Interviewer: The nanobody covers a patch of aromatic and acidic side chains on the strands and loops of a putative cupin domain-containing protein from Pseudomonadota.

The target is: MSGNLFAGLPSAPEADEHFEQLHAGAGVRIERIVSTGQCSPPGFWYEQPDDEWVVLLSGSAQLRLADEAAPRMLRPGDWVFIPARARHRVEATDPEQVSVWLAVHLPAATV

The starting binder is: QVQLVESGGGLVQAGGSLRLSCAASGFTSDDLAMGWYRQAPGKQRELVAAISKNMRIMYADFVEGRFTISRGNAKNTVYLQMNSLSVEDTAVYYCATLPGKYLGMYAEYWGQGTQVTVSS

What holds them together?

Designer: The complexes are modeled, and every binding outcome is a prediction drawn from them. With each chain numbered sequentially, the binder's CDR2 loop pairs its backbone with target Trp45 and Glu47. Binder Arg56 forms salt bridges with target Glu31 and Glu52, hydrogen-bonds to His105 and lies against Phe19 and Tyr46.

Interviewer: Take binder aspartate 31 to asparagine, methionine 58 to leucine and leucine 103 to proline. Met58 rests on target Pro41, Phe44 and Tyr46, Leu103 grazes that patch, and Asp31 has no lasting contact.

Designer: The prediction hardly moves. Leu58 trades target Pro41 for Trp45, so leucine seems an adequate hydrophobic substitute.

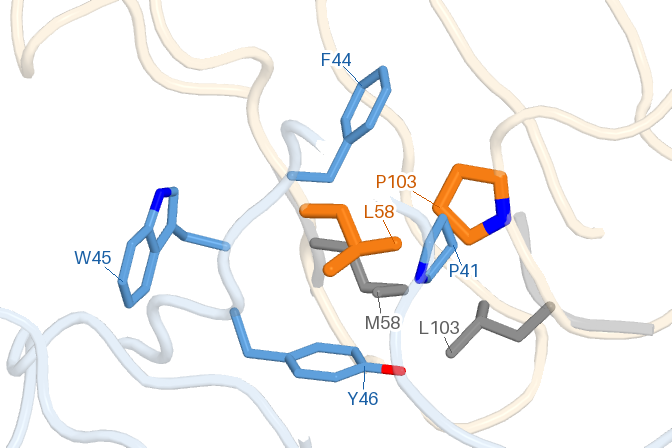
Methionine 58 to leucine and leucine 103 to proline, old side chains gray and new orange, with target Pro41, Phe44, Trp45 and Tyr46 in blue. In every panel, a dashed line is a polar contact in that particular model; the description keeps to bonds found in a majority of the models.

Interviewer: What about arginine 56 to proline, methionine 58 to aspartate and tyrosine 59 to valine? All three touch the target, Tyr59 at Trp45 and Glu47.

Designer: That is expected to hurt badly, and no reliable binding arrangement emerges. Proline cannot form the salt bridges, and aspartate would probably bury a charge among aromatic rings.

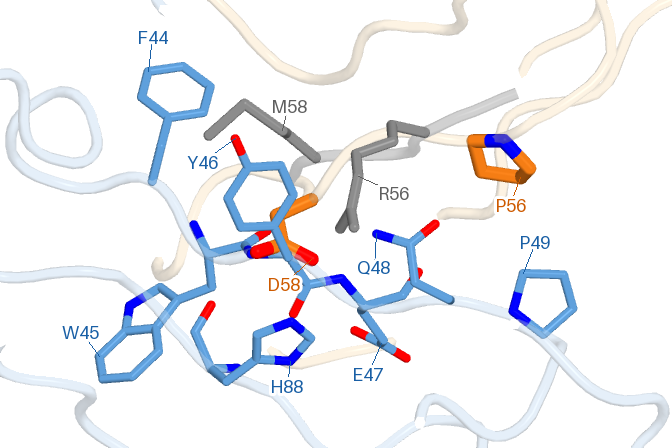
Arginine 56 to proline and methionine 58 to aspartate, overlaid on the earlier pose beside target Phe44 through Pro49.

Interviewer: And lysine 53 to tyrosine, leucine 103 to proline and tyrosine 106 to arginine? Only Leu103 even brushes the target.

Designer: It comes out level with the start. Tyr53 just reaches target Gln21, while the other two make no lasting contact.

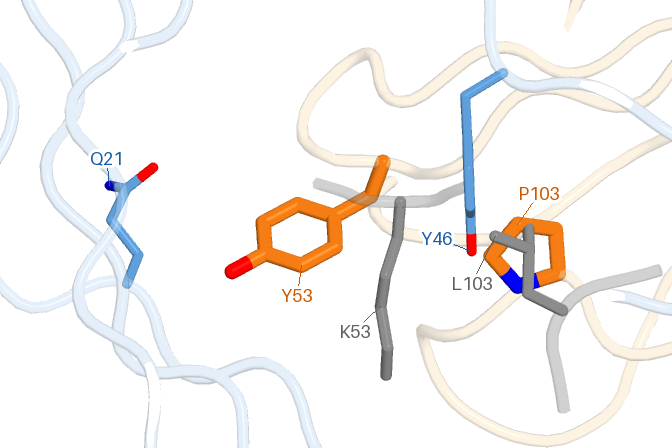
Leucine 103 to proline and lysine 53 to tyrosine, with target Gln21 and Tyr46.

Interviewer: Consider asparagine 54, arginine 56 and isoleucine 57 each to leucine, with tyrosine 102 to tryptophan. Besides Arg56's network, Asn54 bonds to target Arg29, Ile57 to Glu47 and Gln48, and Tyr102 touches Asp16.

Designer: This design falls behind in the prediction. The backbone bonds survive and Trp102 meets target Tyr46, but Leu56 keeps only arginine's packing. The lost salt bridges are a plausible cost.

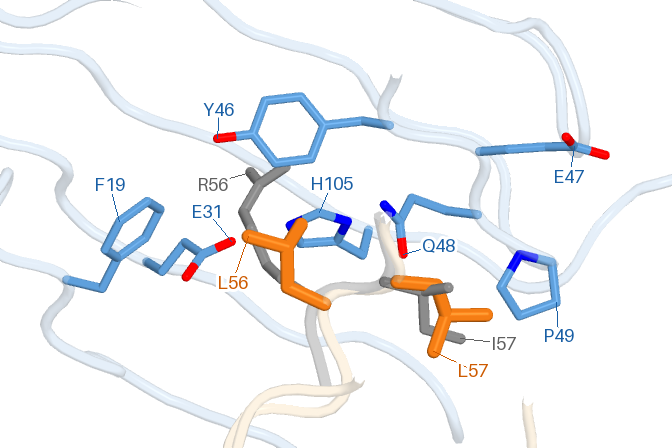
Arginine 56 and isoleucine 57 to leucine, with target Phe19, Glu31, Tyr46 and Gln48.

Interviewer: How about asparagine 54 to glutamate, isoleucine 57 to tyrosine, tyrosine 59 to valine and tyrosine 102 to arginine? The originals contact target Arg29, Trp45, Glu47, Gln48 and Asp16.

Designer: They are expected to hurt. The binder's placement is too uncertain for contacts to explain why.

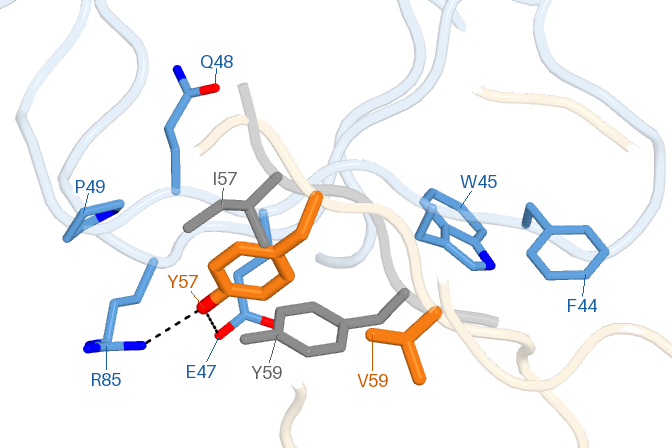
Isoleucine 57 to tyrosine and tyrosine 59 to valine, with target Trp45, Glu47 and Gln48.

Interviewer: Take methionine 55 to phenylalanine, isoleucine 57 to arginine, methionine 58 to leucine and glycine 104 to tyrosine. Met55 grazes target Gln48, Ile57 and Met58 line the paired strand, and Gly104 has no partner.

Designer: This comes out far ahead in the prediction and becomes the running best. Arg57 keeps the backbone bonds and adds target Pro49, Leu58 covers Phe44, Trp45 and Tyr46, and Phe55 stays peripheral. Tyr104 covers target Pro41, which Leu58 gives up, so the two may complement each other, though no mutation is isolated.

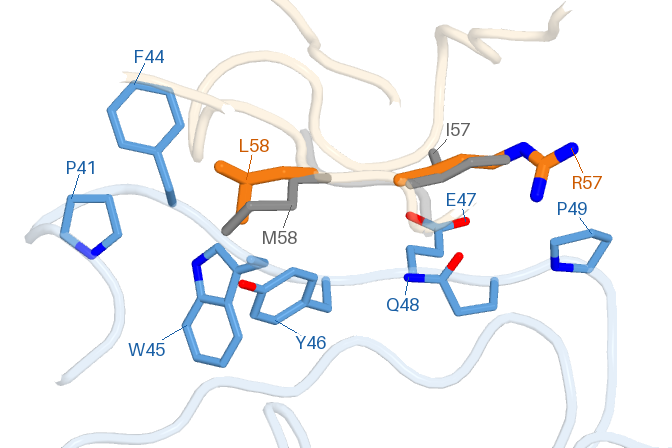
Isoleucine 57 to arginine and methionine 58 to leucine, with target Pro41 and Phe44 through Pro49.

Interviewer: From there, what of tyrosine 59 to tryptophan, lysine 101 to leucine, tyrosine 102 to lysine and tyrosine 104 to methionine? Lys101 skims target His18, and the tyrosines rest on Glu47, Asp16 and Pro41.

Designer: A large loss is predicted. Trp59 reaches target Arg87 and Lys102 pairs with Glu17, but Met104 leaves Pro41. The binder also shifts, and Arg56 loses target Phe19, Glu52 and His105, which probably outweighs the gains.

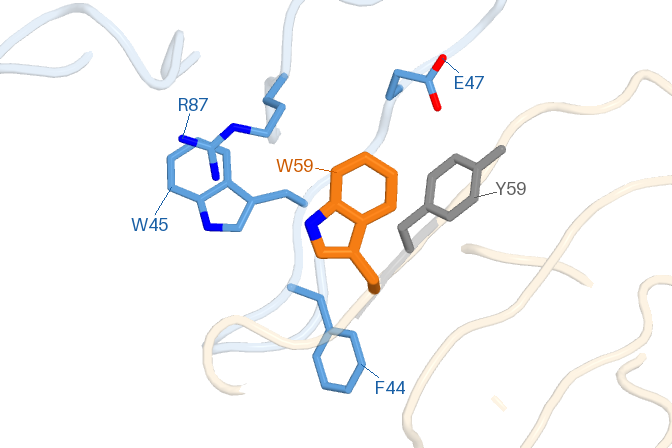
Tyrosine 59 to tryptophan, with target Phe44, Trp45, Glu47 and Arg87.

Interviewer: And arginine 57 to leucine, tyrosine 102 to arginine and leucine 103 to phenylalanine? Arg57 lies against target Pro49 and Tyr102 against Asp16, while Leu103 is free.

Designer: The prediction puts it far behind. Leu57 retains the backbone bonds, Arg102 only brushes target Ala15 and Asp16, and Phe103 stays free. These small changes don't explain so large a drop.

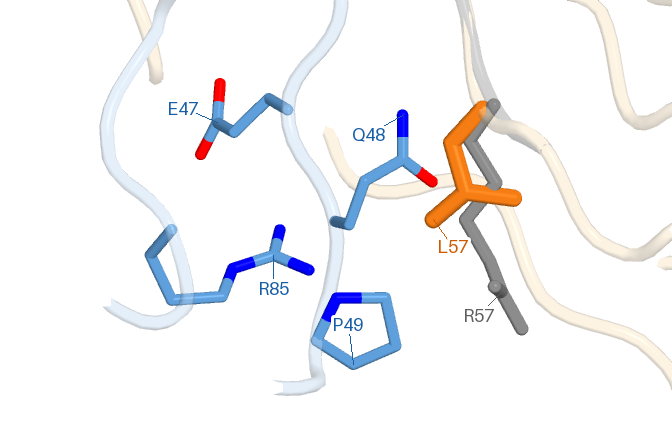
Arginine 57 to leucine, with target Glu47, Gln48, Pro49 and Arg85.

Interviewer: At those same positions, try arginine 57 to alanine, tyrosine 102 to serine and leucine 103 to glycine, plus leucine 98 to aspartate, where there is no contact.

Designer: Little change is expected. Ala57 loses target Pro49 but keeps the backbone bonds, and Ser102 grazes Asp16. Neither large side chain seems essential in this setting.

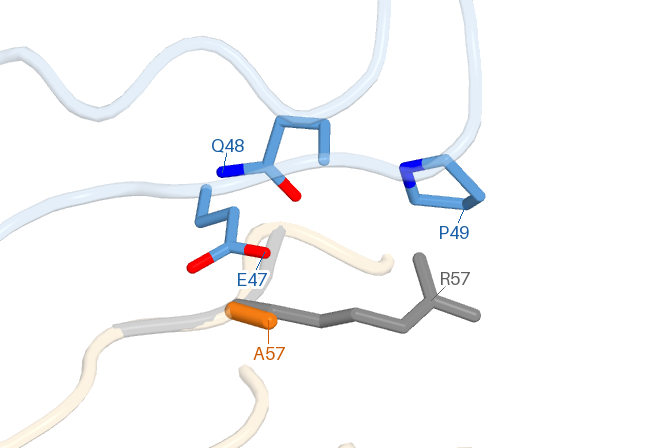
Arginine 57 to alanine, with target Glu47, Gln48 and Pro49.

Interviewer: What about leucine 58 to phenylalanine, tyrosine 59 to glycine and tyrosine 102 to lysine? The originals cover target Phe44 through Glu47, and Asp16.

Designer: They are expected to hurt greatly, and the model finds no convincing placement. Glycine may loosen the paired strand, and phenylalanine may crowd the target's rings.

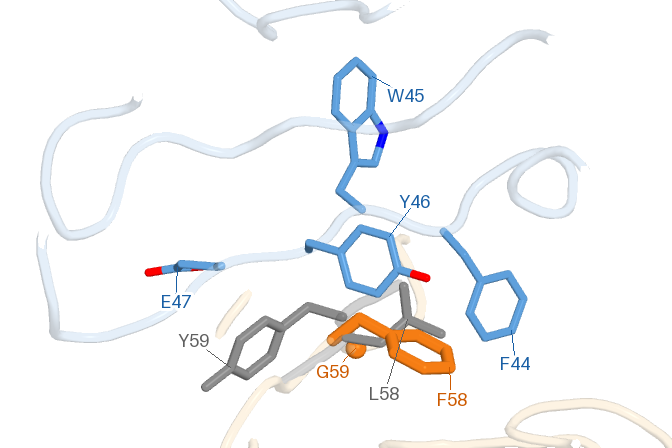
Leucine 58 to phenylalanine and tyrosine 59 to glycine, with target Phe44 through Glu47.

Interviewer: Consider lysine 53 to tyrosine, lysine 101 to arginine and tyrosine 106 to arginine. Only Lys101 reaches the target, faintly, at His18.

Designer: This is expected to help, and becomes the running best. Arg101 lies on target His18, pairs backbones with Phe19 and forms a salt bridge with Glu20. Tyr53 meets target Glu20 and bonds to Gln21's backbone, while Arg106 stays free. Engaging this second strand is the likely benefit. The mutations at 53 and 106 appeared in a neutral design earlier, which points toward Arg101, but the background differed.

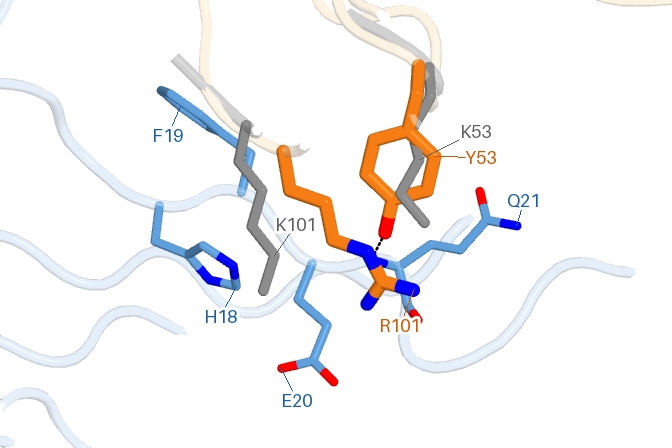
Lysine 101 to arginine and lysine 53 to tyrosine, with the old binder overlaid on the new pose beside target His18 through Gln21.

Interviewer: Next, leucine 98 to glutamate, leucine 103 to proline and methionine 105 to isoleucine? Leu98 is free, but Leu103 now rests on target Phe19 and Tyr46, and Met105 on Asp16.

Designer: It comes out behind in the prediction. None of the new residues holds a contact. Proline was tolerated when position 103 was peripheral, but may now sacrifice useful packing.

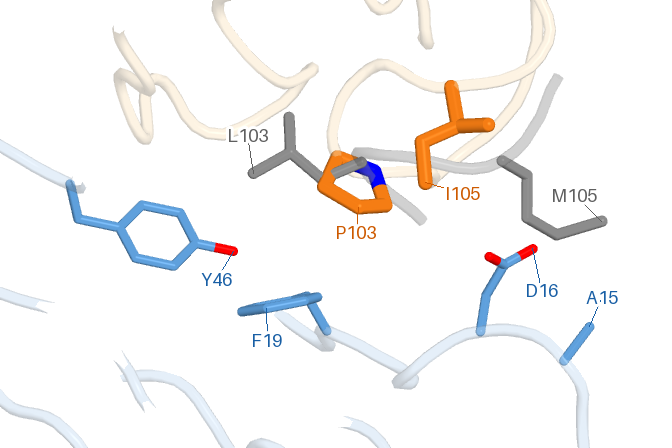
Leucine 103 to proline and methionine 105 to isoleucine, with target Asp16, Phe19 and Tyr46.

Interviewer: And arginine 101 to proline, tyrosine 102 to glycine and methionine 105 to isoleucine? Together the originals hold target Glu14 and Asp16 through Glu20.

Designer: The predicted setback is large. Ile105 still meets target Asp16, but the others scarcely reach the surface. Proline lacks both arginine's charge and its backbone NH, probably undoing the strand pairing.

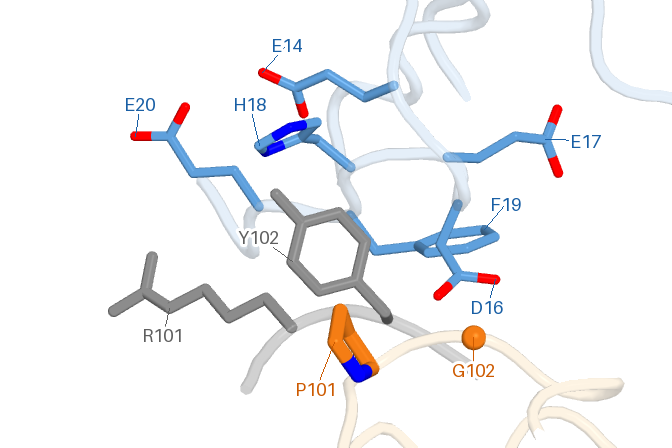
Tyrosine 102 to glycine and arginine 101 to proline, with target Glu14 and Asp16 through Glu20.

Interviewer: What of arginine 57 to threonine, arginine 101 to asparagine and tyrosine 102 to glycine? The arginines each bond to a target strand, and Tyr102 covers the acidic loop.

Designer: That lands far behind in the prediction. Thr57 adds hydrogen bonds, but Asn101 loses the salt bridge to target Glu20 and the backbone pairing with Phe19, and Gly102 loses contact. Gains in CDR2 apparently don't offset these CDR3 losses.

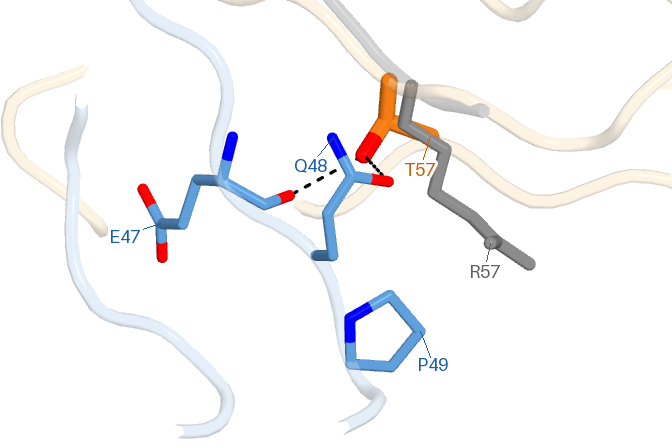
Arginine 57 to threonine, with target Glu47, Gln48 and Pro49.

Interviewer: Take arginine 57 to asparagine, leucine 58 to phenylalanine and tyrosine 104 to asparagine. The first two span target Phe44 through Pro49, and Tyr104 now touches Asp16, Glu17, Phe19 and Pro41.

Designer: These are expected to hurt considerably. Asn57 loses target Pro49, Phe58 loses Trp45, and Asn104 merely skims Asp16. Asparagine is probably too short to span the two target loops as Tyr104 does.

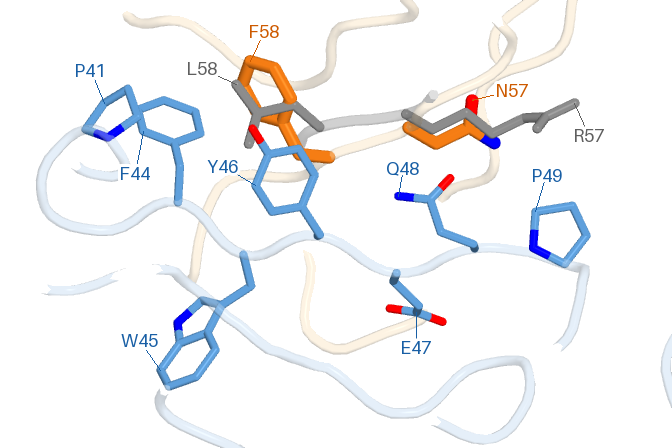
Arginine 57 to asparagine and leucine 58 to phenylalanine, with target Pro41 and Phe44 through Pro49.

Interviewer: How about leucine 32 to tyrosine, leucine 98 to glutamate and proline 99 to lysine? None of the originals has a lasting target contact.

Designer: The design comes out ahead in the prediction and is kept. Tyr32 and Lys99 stay free, Glu98 sits near the like-charged target Asp16, and Tyr104 swaps a bond to Glu17's backbone for one to Cys39's. The contacts don't explain the gain.

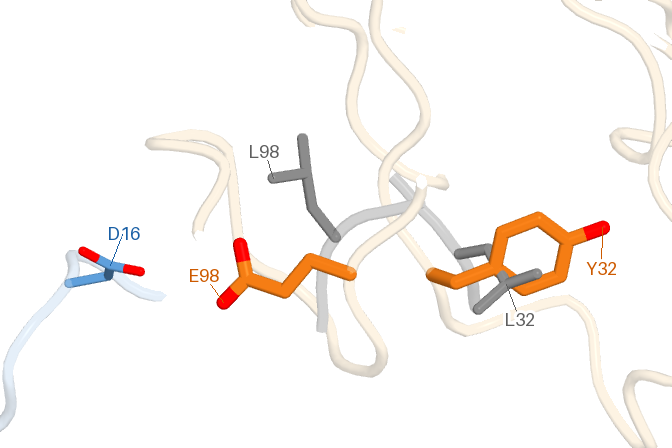
Leucine 98 to glutamate and leucine 32 to tyrosine, with target Asp16.

Interviewer: Which design is best overall?

Designer: That one, predicted to be far ahead of the start, with a confidently modeled interface: QVQLVESGGGLVQAGGSLRLSCAASGFTSDDYAMGWYRQAPGKQRELVAAISYNFRRLYADFVEGRFTISRGNAKNTVYLQMNSLSVEDTAVYYCATEKGRYLYMRAEYWGQGTQVTVSS

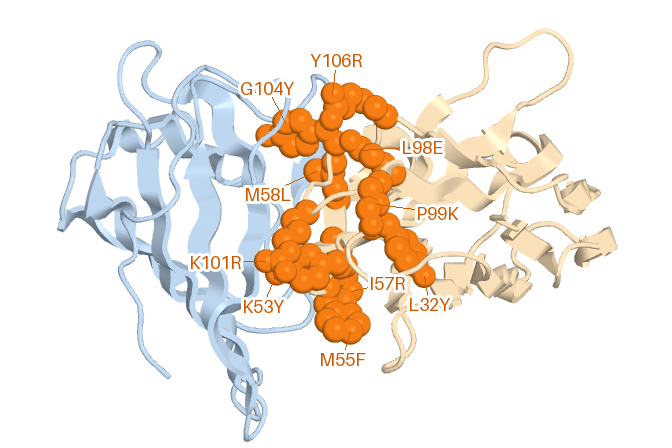
The final complex, target pale blue and binder pale orange, with side chains that differ from the start as orange spheres.

Interviewer: So what does this target want?

Designer: The predictions favor backbone pairing with two target strands, around Trp45 and Phe19. In CDR2, they favor Arg56 against target Glu31 and Glu52, leucine or methionine at 58 on the aromatic patch, and tyrosine at 59. In CDR3, they favor Arg101 beside target Glu20, Leu103 on Phe19 and Tyr46, and tyrosines at 102 and 104 along the acidic loop.

They disfavor designs that remove Arg56 or Arg101, replace Tyr59 or Tyr104, put phenylalanine or aspartate at 58, or put a positive charge at 102 despite the acids nearby. Because the mutations come in groups, each single-residue preference remains an inference.